The nanobody in this run covered a mostly helical patch of an anti-sigma factor antagonist from Planctomycetota, where leucine, isoleucine, valine and threonine side chains lay beside a glutamate and short stretches of loop. All structures and outcomes here came from computational prediction, and none was tested experimentally.

Target: MKIETQQVGTVEVFKPIGTLVEDDATTFAQKLKRRLSSSSARVVLDLHEVPYVDSTAIEALLDAAEQMEQRTSRLRLVSVAPTVREVLELTGLSKRMQFFEQVQDAVRSFL

Starting nanobody: DVQLVESGGGLVQPGGSLRLSCAASESSVSASSMAWYRQGPGEQRELVAVIFRSGVINYADSVKGRFTISRDNAKNMVYLLMSNLRPEDTAVYYCNRLLDGPWGQGTQVTVSS

This is the structural model for those sequences.
């Protein structure tokens, strides 16, 4: 599974590419957890290229949201597909996250 | 590869209670996020409650405060305790892993005076 990363100032944009299911969802979970391990990490999760997620990916997003809440912050998501957005709403995760249409807006949210 | 069998439905009066059960054929319940869904007459299937692998729980707004999801990993069972039932809760209820298929036959809940 391919994950692109880009540094924008102090913010890292984390962009997985493809469906997040099974082994790819597990790899995504491990890499996201590692990137968020620093209490000073500023991460934007760009889901523009993610058309579908399974329950493993949803669990990873829950873990990330909880980790950010412990730092009095929220996980930033960009360009979430309608189907993925609906799942996040139905499972209650959307209330624990911030959603943006553009990477630039998500990056600015740290300022 | 996991078969899930729902049971416990029936006819109940408004204000009544029912406990739905979901038996899994394999011991994968503890390794998965589990959910209850329902489908009313002429409606799309909707998520009612989820219990994440971590134990975190979420409910649809329409049932919050009235329904309780739980699981017993030792028995490989998932439950939905439904209290203060209303006619609009009438539906076939399905248990499944979160975001997964295939679907079983479900268990019918009918709330009518």
């Amino acid at each position: 599974m391919k994950i692109e990363t880009q540094q924008v100032g102090t913010v890292e944009v984390f962009k997985p590419i493809g469906t997040l299911v099974e082994d790819d969802a597990t790899t995504f979970a491990q890499k996201l957890k590692r990137r968020l391990s620093s209490s000073s990490a500023r991460v934007v999760l760009d889901l523009h290229e993610v058309p579908y997620v399974d329950s493993t990916a949803i669990e990873a997003l829950l873990d990330a949201a909880e980790q950010m809440e412990q730092r009095t912050s929220r996980l930033r998501l960009v360009s979430v597909a309608p189907t993925v957005r609906e799942v996040l709403e139905l499972t209650g995760l959307s209330k624990r996250m911030q959603f943006f249409e553009q990477v630039q807006d998500a990056v600015r949210s740290f300022l | 590869d996991v078969q899930l069998v729902e049971s416990g439905g029936g006819l109940v009066q408004p204000g009544g209670s029912l406990r739905l059960s979901c038996a899994a054929s394999e011991s994968s319940v503890s390794a998965s996020s589990m959910a209850w869904y329902r489908q009313g007459p002429g409606e799309q299937r909707e998520l009612v409650a989820v219990i994440f692998r971590s134990g975190v729980i979420n409910y649809a707004d329409s049932v919050k405060g009235r329904f309780t999801i739980s699981r017993d990993n030792a028995k490989n069972m998932v439950y939905l305790l439904m209290s203060n039932l209303r006619p609009e809760d009438t539906a076939v209820y399905y248990c499944n892993r979160l975001l997964d298929g295939p679907w079983g036959q479900g268990t019918q809940v009918t709330v009518s005076s």

Numbering is sequential along each chain, rather than by an antibody scheme. In the starting model, the binder's F52 in CDR2 lay against target I58, E59, L62, T91 and L93. Binder S33 and the backbone of R53 hydrogen-bonded to target E59, and binder N58 to the backbone of target L90 and T91. In CDR3, L98 and L99 reached target S55 and V87, respectively. Each round mutated the best design so far, called the parent.

## Round 1: CDR1 and CDR3

S32T/L98F was predicted to perform far worse than the parent against the target. Binder S32 had made no lasting contact, while L98 had rested against target S55 and T91. Both side chains grew, but the variant could not be placed reliably, so the cause stayed unclear.

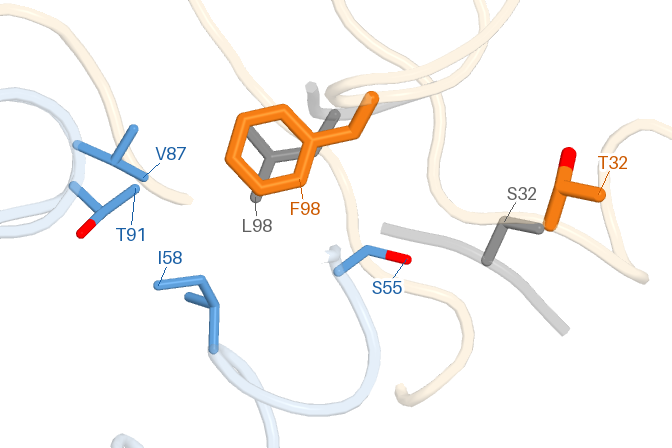
L98F and S32T near target S55, I58, V87 and T91, with old side chains in gray, new ones in orange and target residues in blue. These views use one predicted model apiece and draw its polar contacts as dashes; the text goes by what most predictions agree on, which may be fewer bonds.

## Round 2: CDR2 and CDR3

S54T/V56Q/L98F was classed as strongly affinity-reducing in the prediction. Binder S54 had only grazed target E59 and L62, and V56 had leaned on that leucine. A polar glutamine may have suited it poorly, though no dependable complex emerged to confirm this.

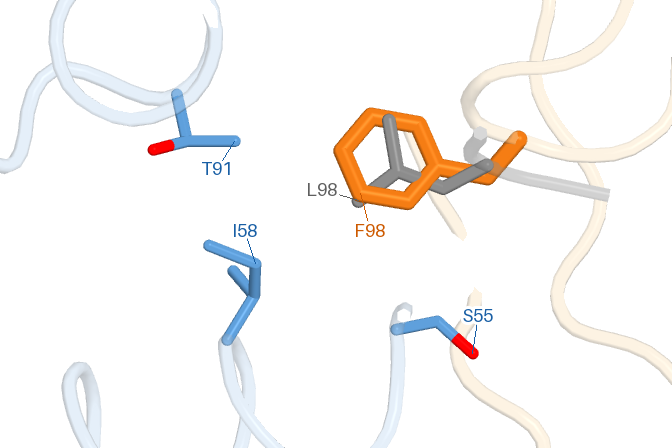
L98F beside target S55, I58 and T91.

## Round 3: All three CDRs

The model suggested that S33V/R53Y/L98F greatly enhanced recognition, and it became the parent. V33 traded serine's hydrogen bond to target E59 for packing against S55, I58 and E59. Y53 kept the backbone bond to E59, F98 lay on target V87 and T91, and binder V50 also gained contact with T91.

Better nonpolar coverage plausibly helped. Since L98F had also appeared in both losing variants, its effect may have depended on the accompanying mutations.

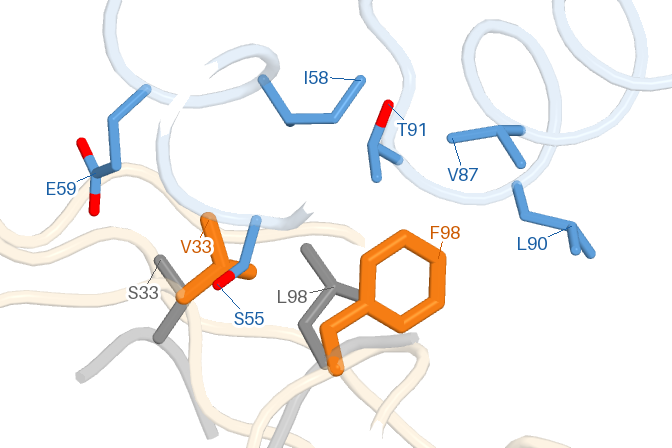
L98F and S33V with target S55, I58, E59, V87, L90 and T91.

## Round 4: CDR2 and CDR3

The predicted outcome of F52W/Y53W/R97K was a large loss of binding. Binder F52 had touched five target residues, Y53 had bonded to target E59 through its backbone, and R97 had skimmed target S55. Tryptophan may have been too bulky at 52, but the model offered no trustworthy arrangement to inspect.

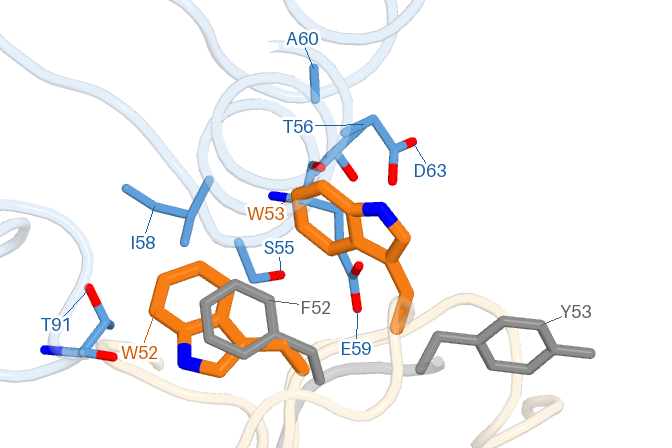
F52W and Y53W, overlaid on the parent's pose, near target S55, I58, E59 and T91.

## Round 5: CDR1 and CDR2

Modelled binding of S32M/V56P fell far short of the parent's. M32 brushed target S55 and E59 as serine had, plus T56, and P56 still met target L62. These contacts did not explain the loss, although proline could have strained the CDR2 backbone.

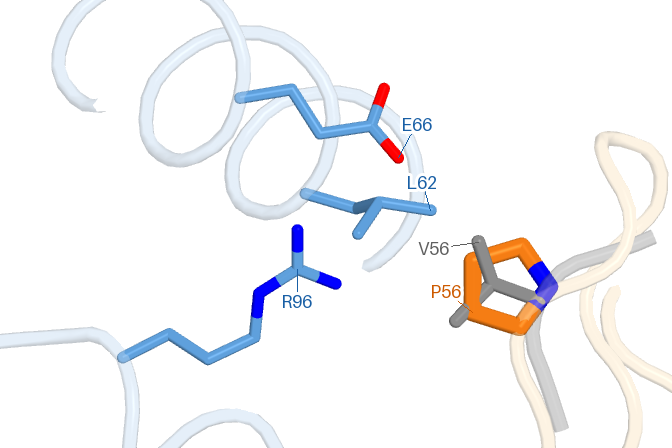
V56P beside target L62, E66 and R96.

## Round 6: All three CDRs

S32R/F52R/F98Y was predicted to do much worse than the parent, and its placement was uncertain. Binder S32 had been peripheral, but F52 and F98 had covered largely nonpolar surface. Putting a charge near target I58, L62 and L93, or a hydroxyl near V87, could have cost hydration without supplying a polar partner.

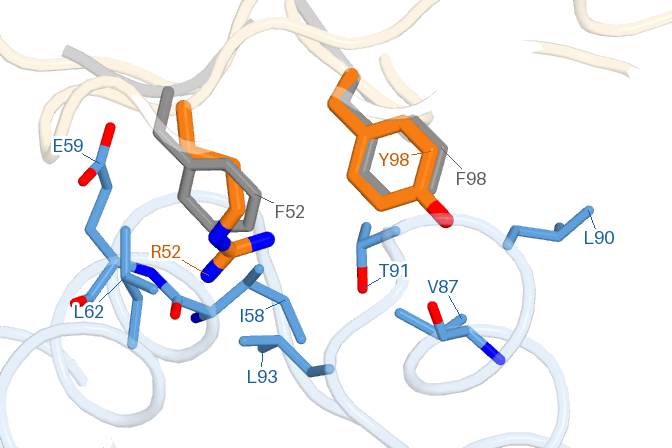
F52R and F98Y, overlaid on the parent's pose, near target I58, L62, V87, T91 and L93.

## Round 7: CDR2 and CDR3

For S54N/L99R, the computed verdict was sharply reduced affinity. Binder position 54 went from grazing target L62 to hydrogen-bonding with E66. R99 kept leucine's contact with target V87, lost D54, and formed backbone-involving hydrogen bonds with target Y52 and V53. The new contacts did not account for the result, a reminder that extra hydrogen bonds need not help.

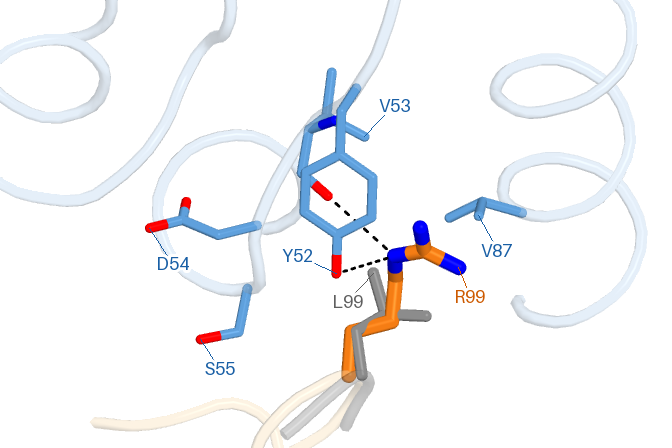
L99R among target Y52, V53, D54, S55 and V87.

## Round 8: CDR1

According to the model, S32T/V33L improved recognition, and both mutations were carried forward. Where serine had only brushed the target, T32 nestled against S55 and hydrogen-bonded to it. L33 gave up S55, kept I58 and E59, and added a backbone bond to E59.

Together they appeared to fit this helix better, even though binder L99 lost target D54 and binder K64 approached the like-charged target K95. S32T had been part of a loss in round 1, so context probably mattered again.

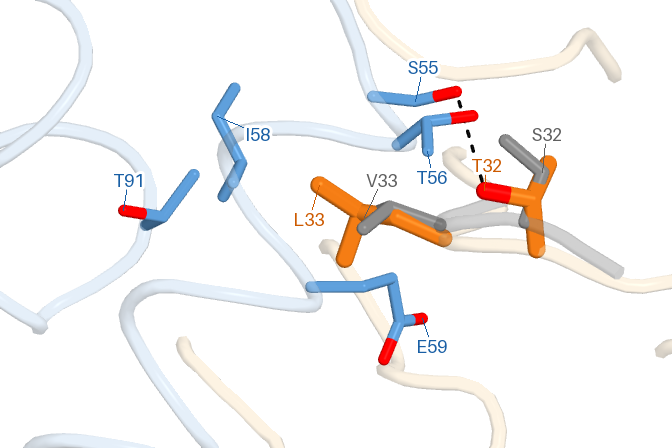
V33L and S32T against target S55, T56, I58, E59 and T91.

## Round 9: CDR2 and CDR3

S54M/F98V/L99I led to a steep predicted loss of binding, with no convincing complex. Binder S54 had been marginal, whereas F98 had spanned target I58, V87 and T91, and L99 had touched V87. Valine may have been too short to replace the ring, though the other mutations could have contributed.

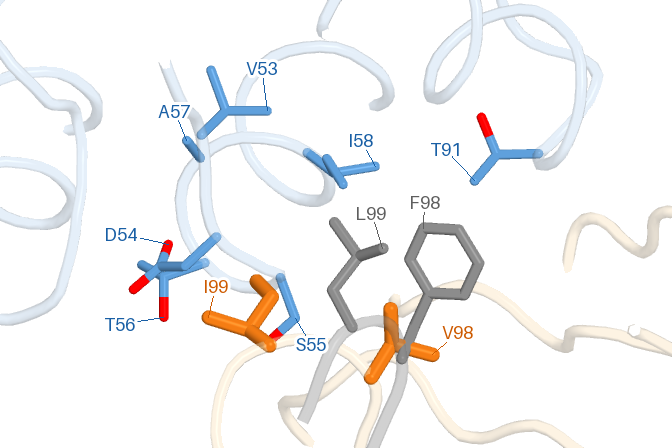
F98V and L99I, overlaid on the parent's pose, near target D54, S55, I58 and T91.

## Round 10: CDR2

F52K/N58L was expected to underperform the parent badly, and the model could not settle on its position. Lysine put a charge where F52 had covered hydrophobic residues. Leucine could not reproduce the side-chain hydrogen bonding of binder N58, which had been bonded to the backbone of target L90. Either might have been costly.

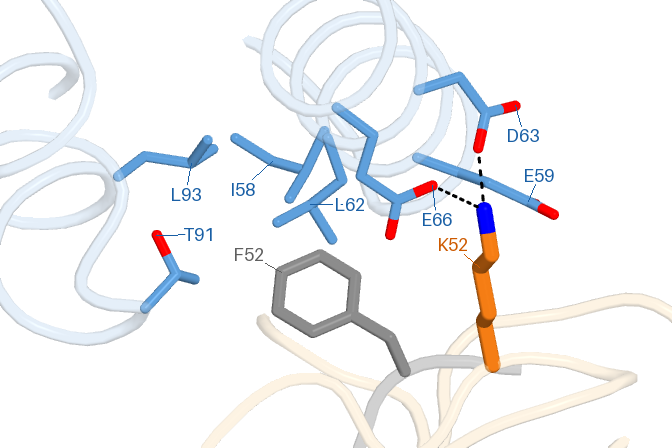
F52K near target I58, E59, L62, T91 and L93.

## Round 11: CDR1 and CDR2

L33H/Y53F fared far worse than the parent in the prediction. Both old residues had bonded to target E59 through their backbones, and L33 had also contacted I58. A polar histidine may have fitted poorly there, but without a credible pose its effect could not be separated from losing the tyrosine hydroxyl.

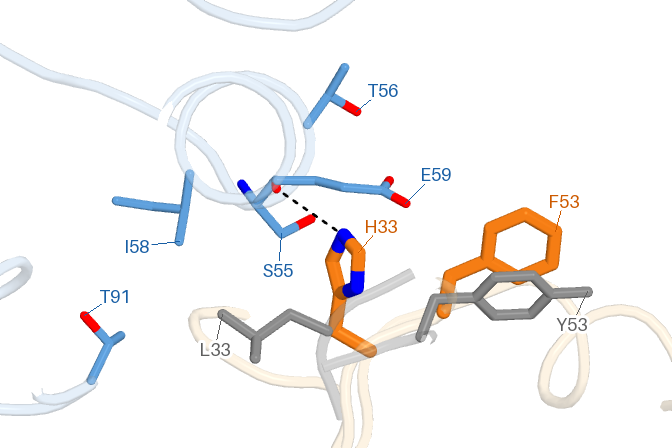
L33H and Y53F near target S55, T56, I58, E59 and T91.

## Round 12: CDR2

V50L/F52G came out as heavily affinity-reducing in the model. L50 still met target T91, but G52 retained only a glancing contact with E59. The binder shifted: its S54 picked up hydrogen bonds to target E59 as L33 let go, and its L47 contacted T91 and lost L90. Removing the central ring was the likeliest cause.

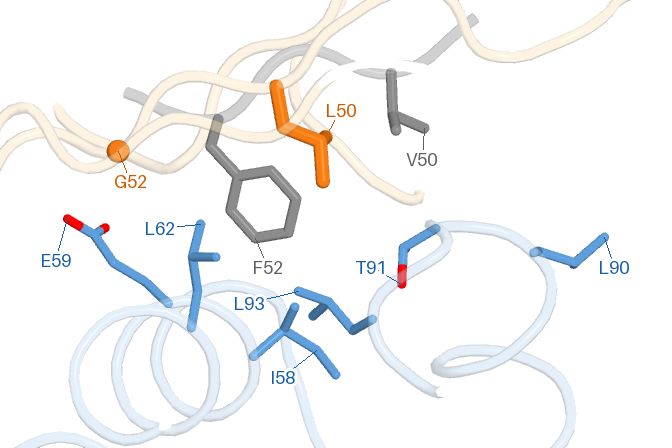
F52G and V50L with target I58, E59, L62, L90, T91 and L93.

## Round 13: CDR2

The model indicated that F52L/N58S severely hindered recognition, and it gave no reliable placement. Leucine kept position 52 hydrophobic but offered less surface than the ring. Serine may have been too short to take over binder N58's bond to target L90 and its contacts with T91 and G92.

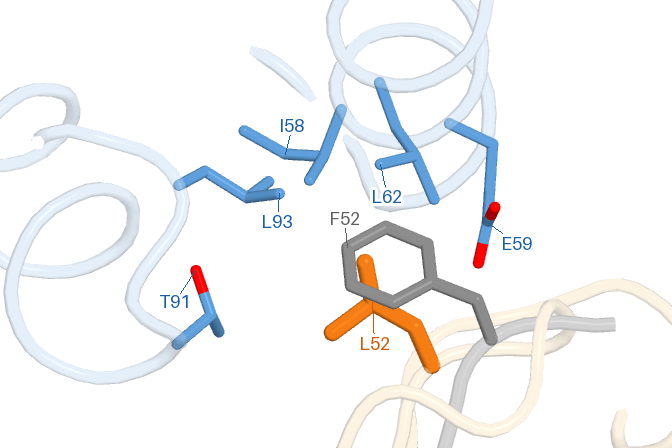
F52L beside target I58, E59, L62, T91 and L93.

## Round 14: All three CDRs

The computed result of T32P/F52L/L99R was a major loss of binding. Proline removed the hydroxyl from the residue bonded to target S55, position 52 again lost its ring, and a charge replaced the leucine on target V87. The binding mode was too uncertain to apportion blame.

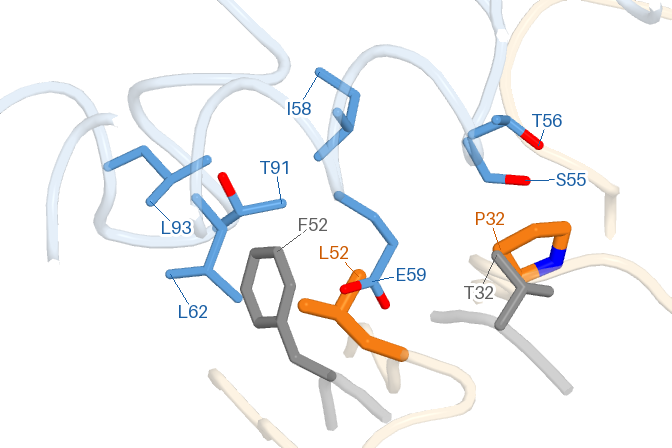
F52L and T32P near target S55, I58, E59, L62 and T91.

## Round 15: CDR1 and CDR2

Predicted binding of L33A/Y53R trailed the parent's by a wide margin. R53 preserved the backbone bond to target E59, but A33 only skimmed S55 and E59 and no longer reached I58. Binder V50, F52 and N58 lost target T91, L93 and G92, respectively, while L99 regained D54. This suggested that a small side chain at 33 loosened the surrounding interface, though Y53R may have shared responsibility.

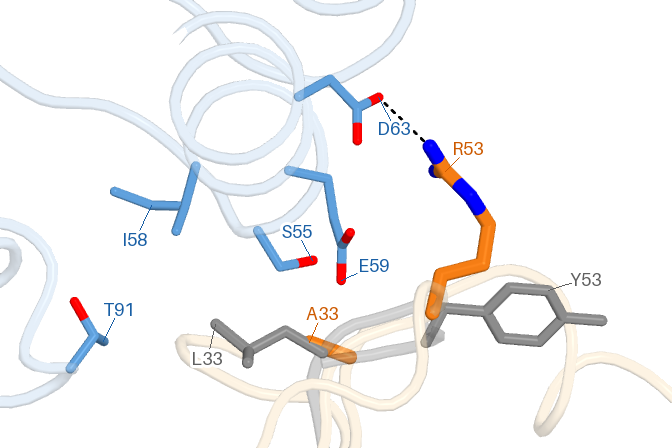
L33A and Y53R with target S55, I58, E59, D63 and T91.

## Round 16: CDR2 and CDR3

I57T/R97V was predicted to perform better than the parent, and both mutations were kept. Binder position 57 made no persistent target contact before or after, and position 97 went from none to a faint one with target S55. The contacts did not explain the gain, which may have come from an indirect effect on the loops.

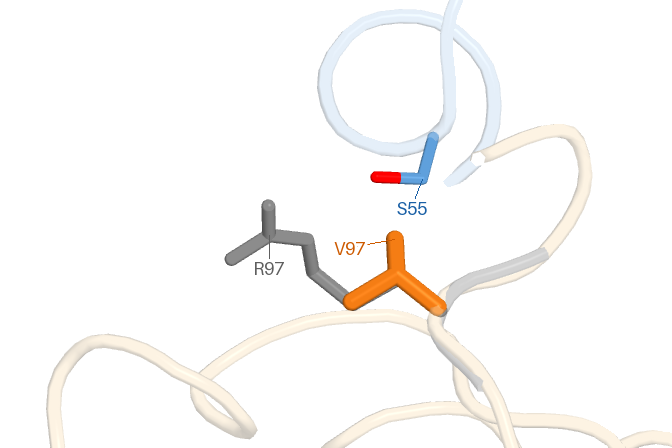
R97V near target S55.

## What the predictions favored

The round 16 design was the best overall, with a confidently modelled interface and predicted binding far better than the start's. It carried S32T/S33L/R53Y/I57T/R97V/L98F.

Final nanobody: DVQLVESGGGLVQPGGSLRLSCAASESSVSATLMAWYRQGPGEQRELVAVIFYSGVTNYADSVKGRFTISRDNAKNMVYLLMSNLRPEDTAVYYCNVFLDGPWGQGTQVTVSS

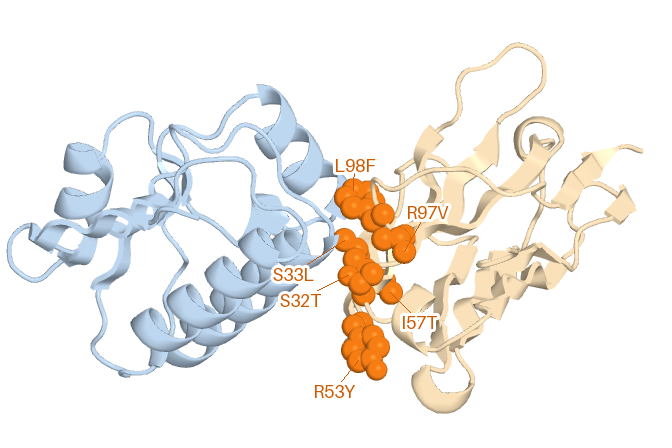
The final complex, with the target in pale blue, the binder in pale orange and side chains that differ from the start as orange spheres.

The predictions favored hydrophobic coverage of target I58, L62, V87, T91 and L93. That meant phenylalanine at binder 52, valine or preferably leucine at 33 (the latter alongside T32), and phenylalanine at 98, with V50, V56 and L99 around them. The favored polar contacts were binder T32 to target S55, the backbones of binder 33 and 53 to E59, and binder N58 to the backbone of L90.

Above all, the models argued against replacing binder F52, since every variant that did so lost heavily, whether the substitute was larger, smaller or charged. Variants with alanine or histidine at 33, tyrosine or valine at 98, arginine at 99, or proline at 32 or 56 were also disfavored. Mutations always came in groups, so these preferences remained inferences about individual positions.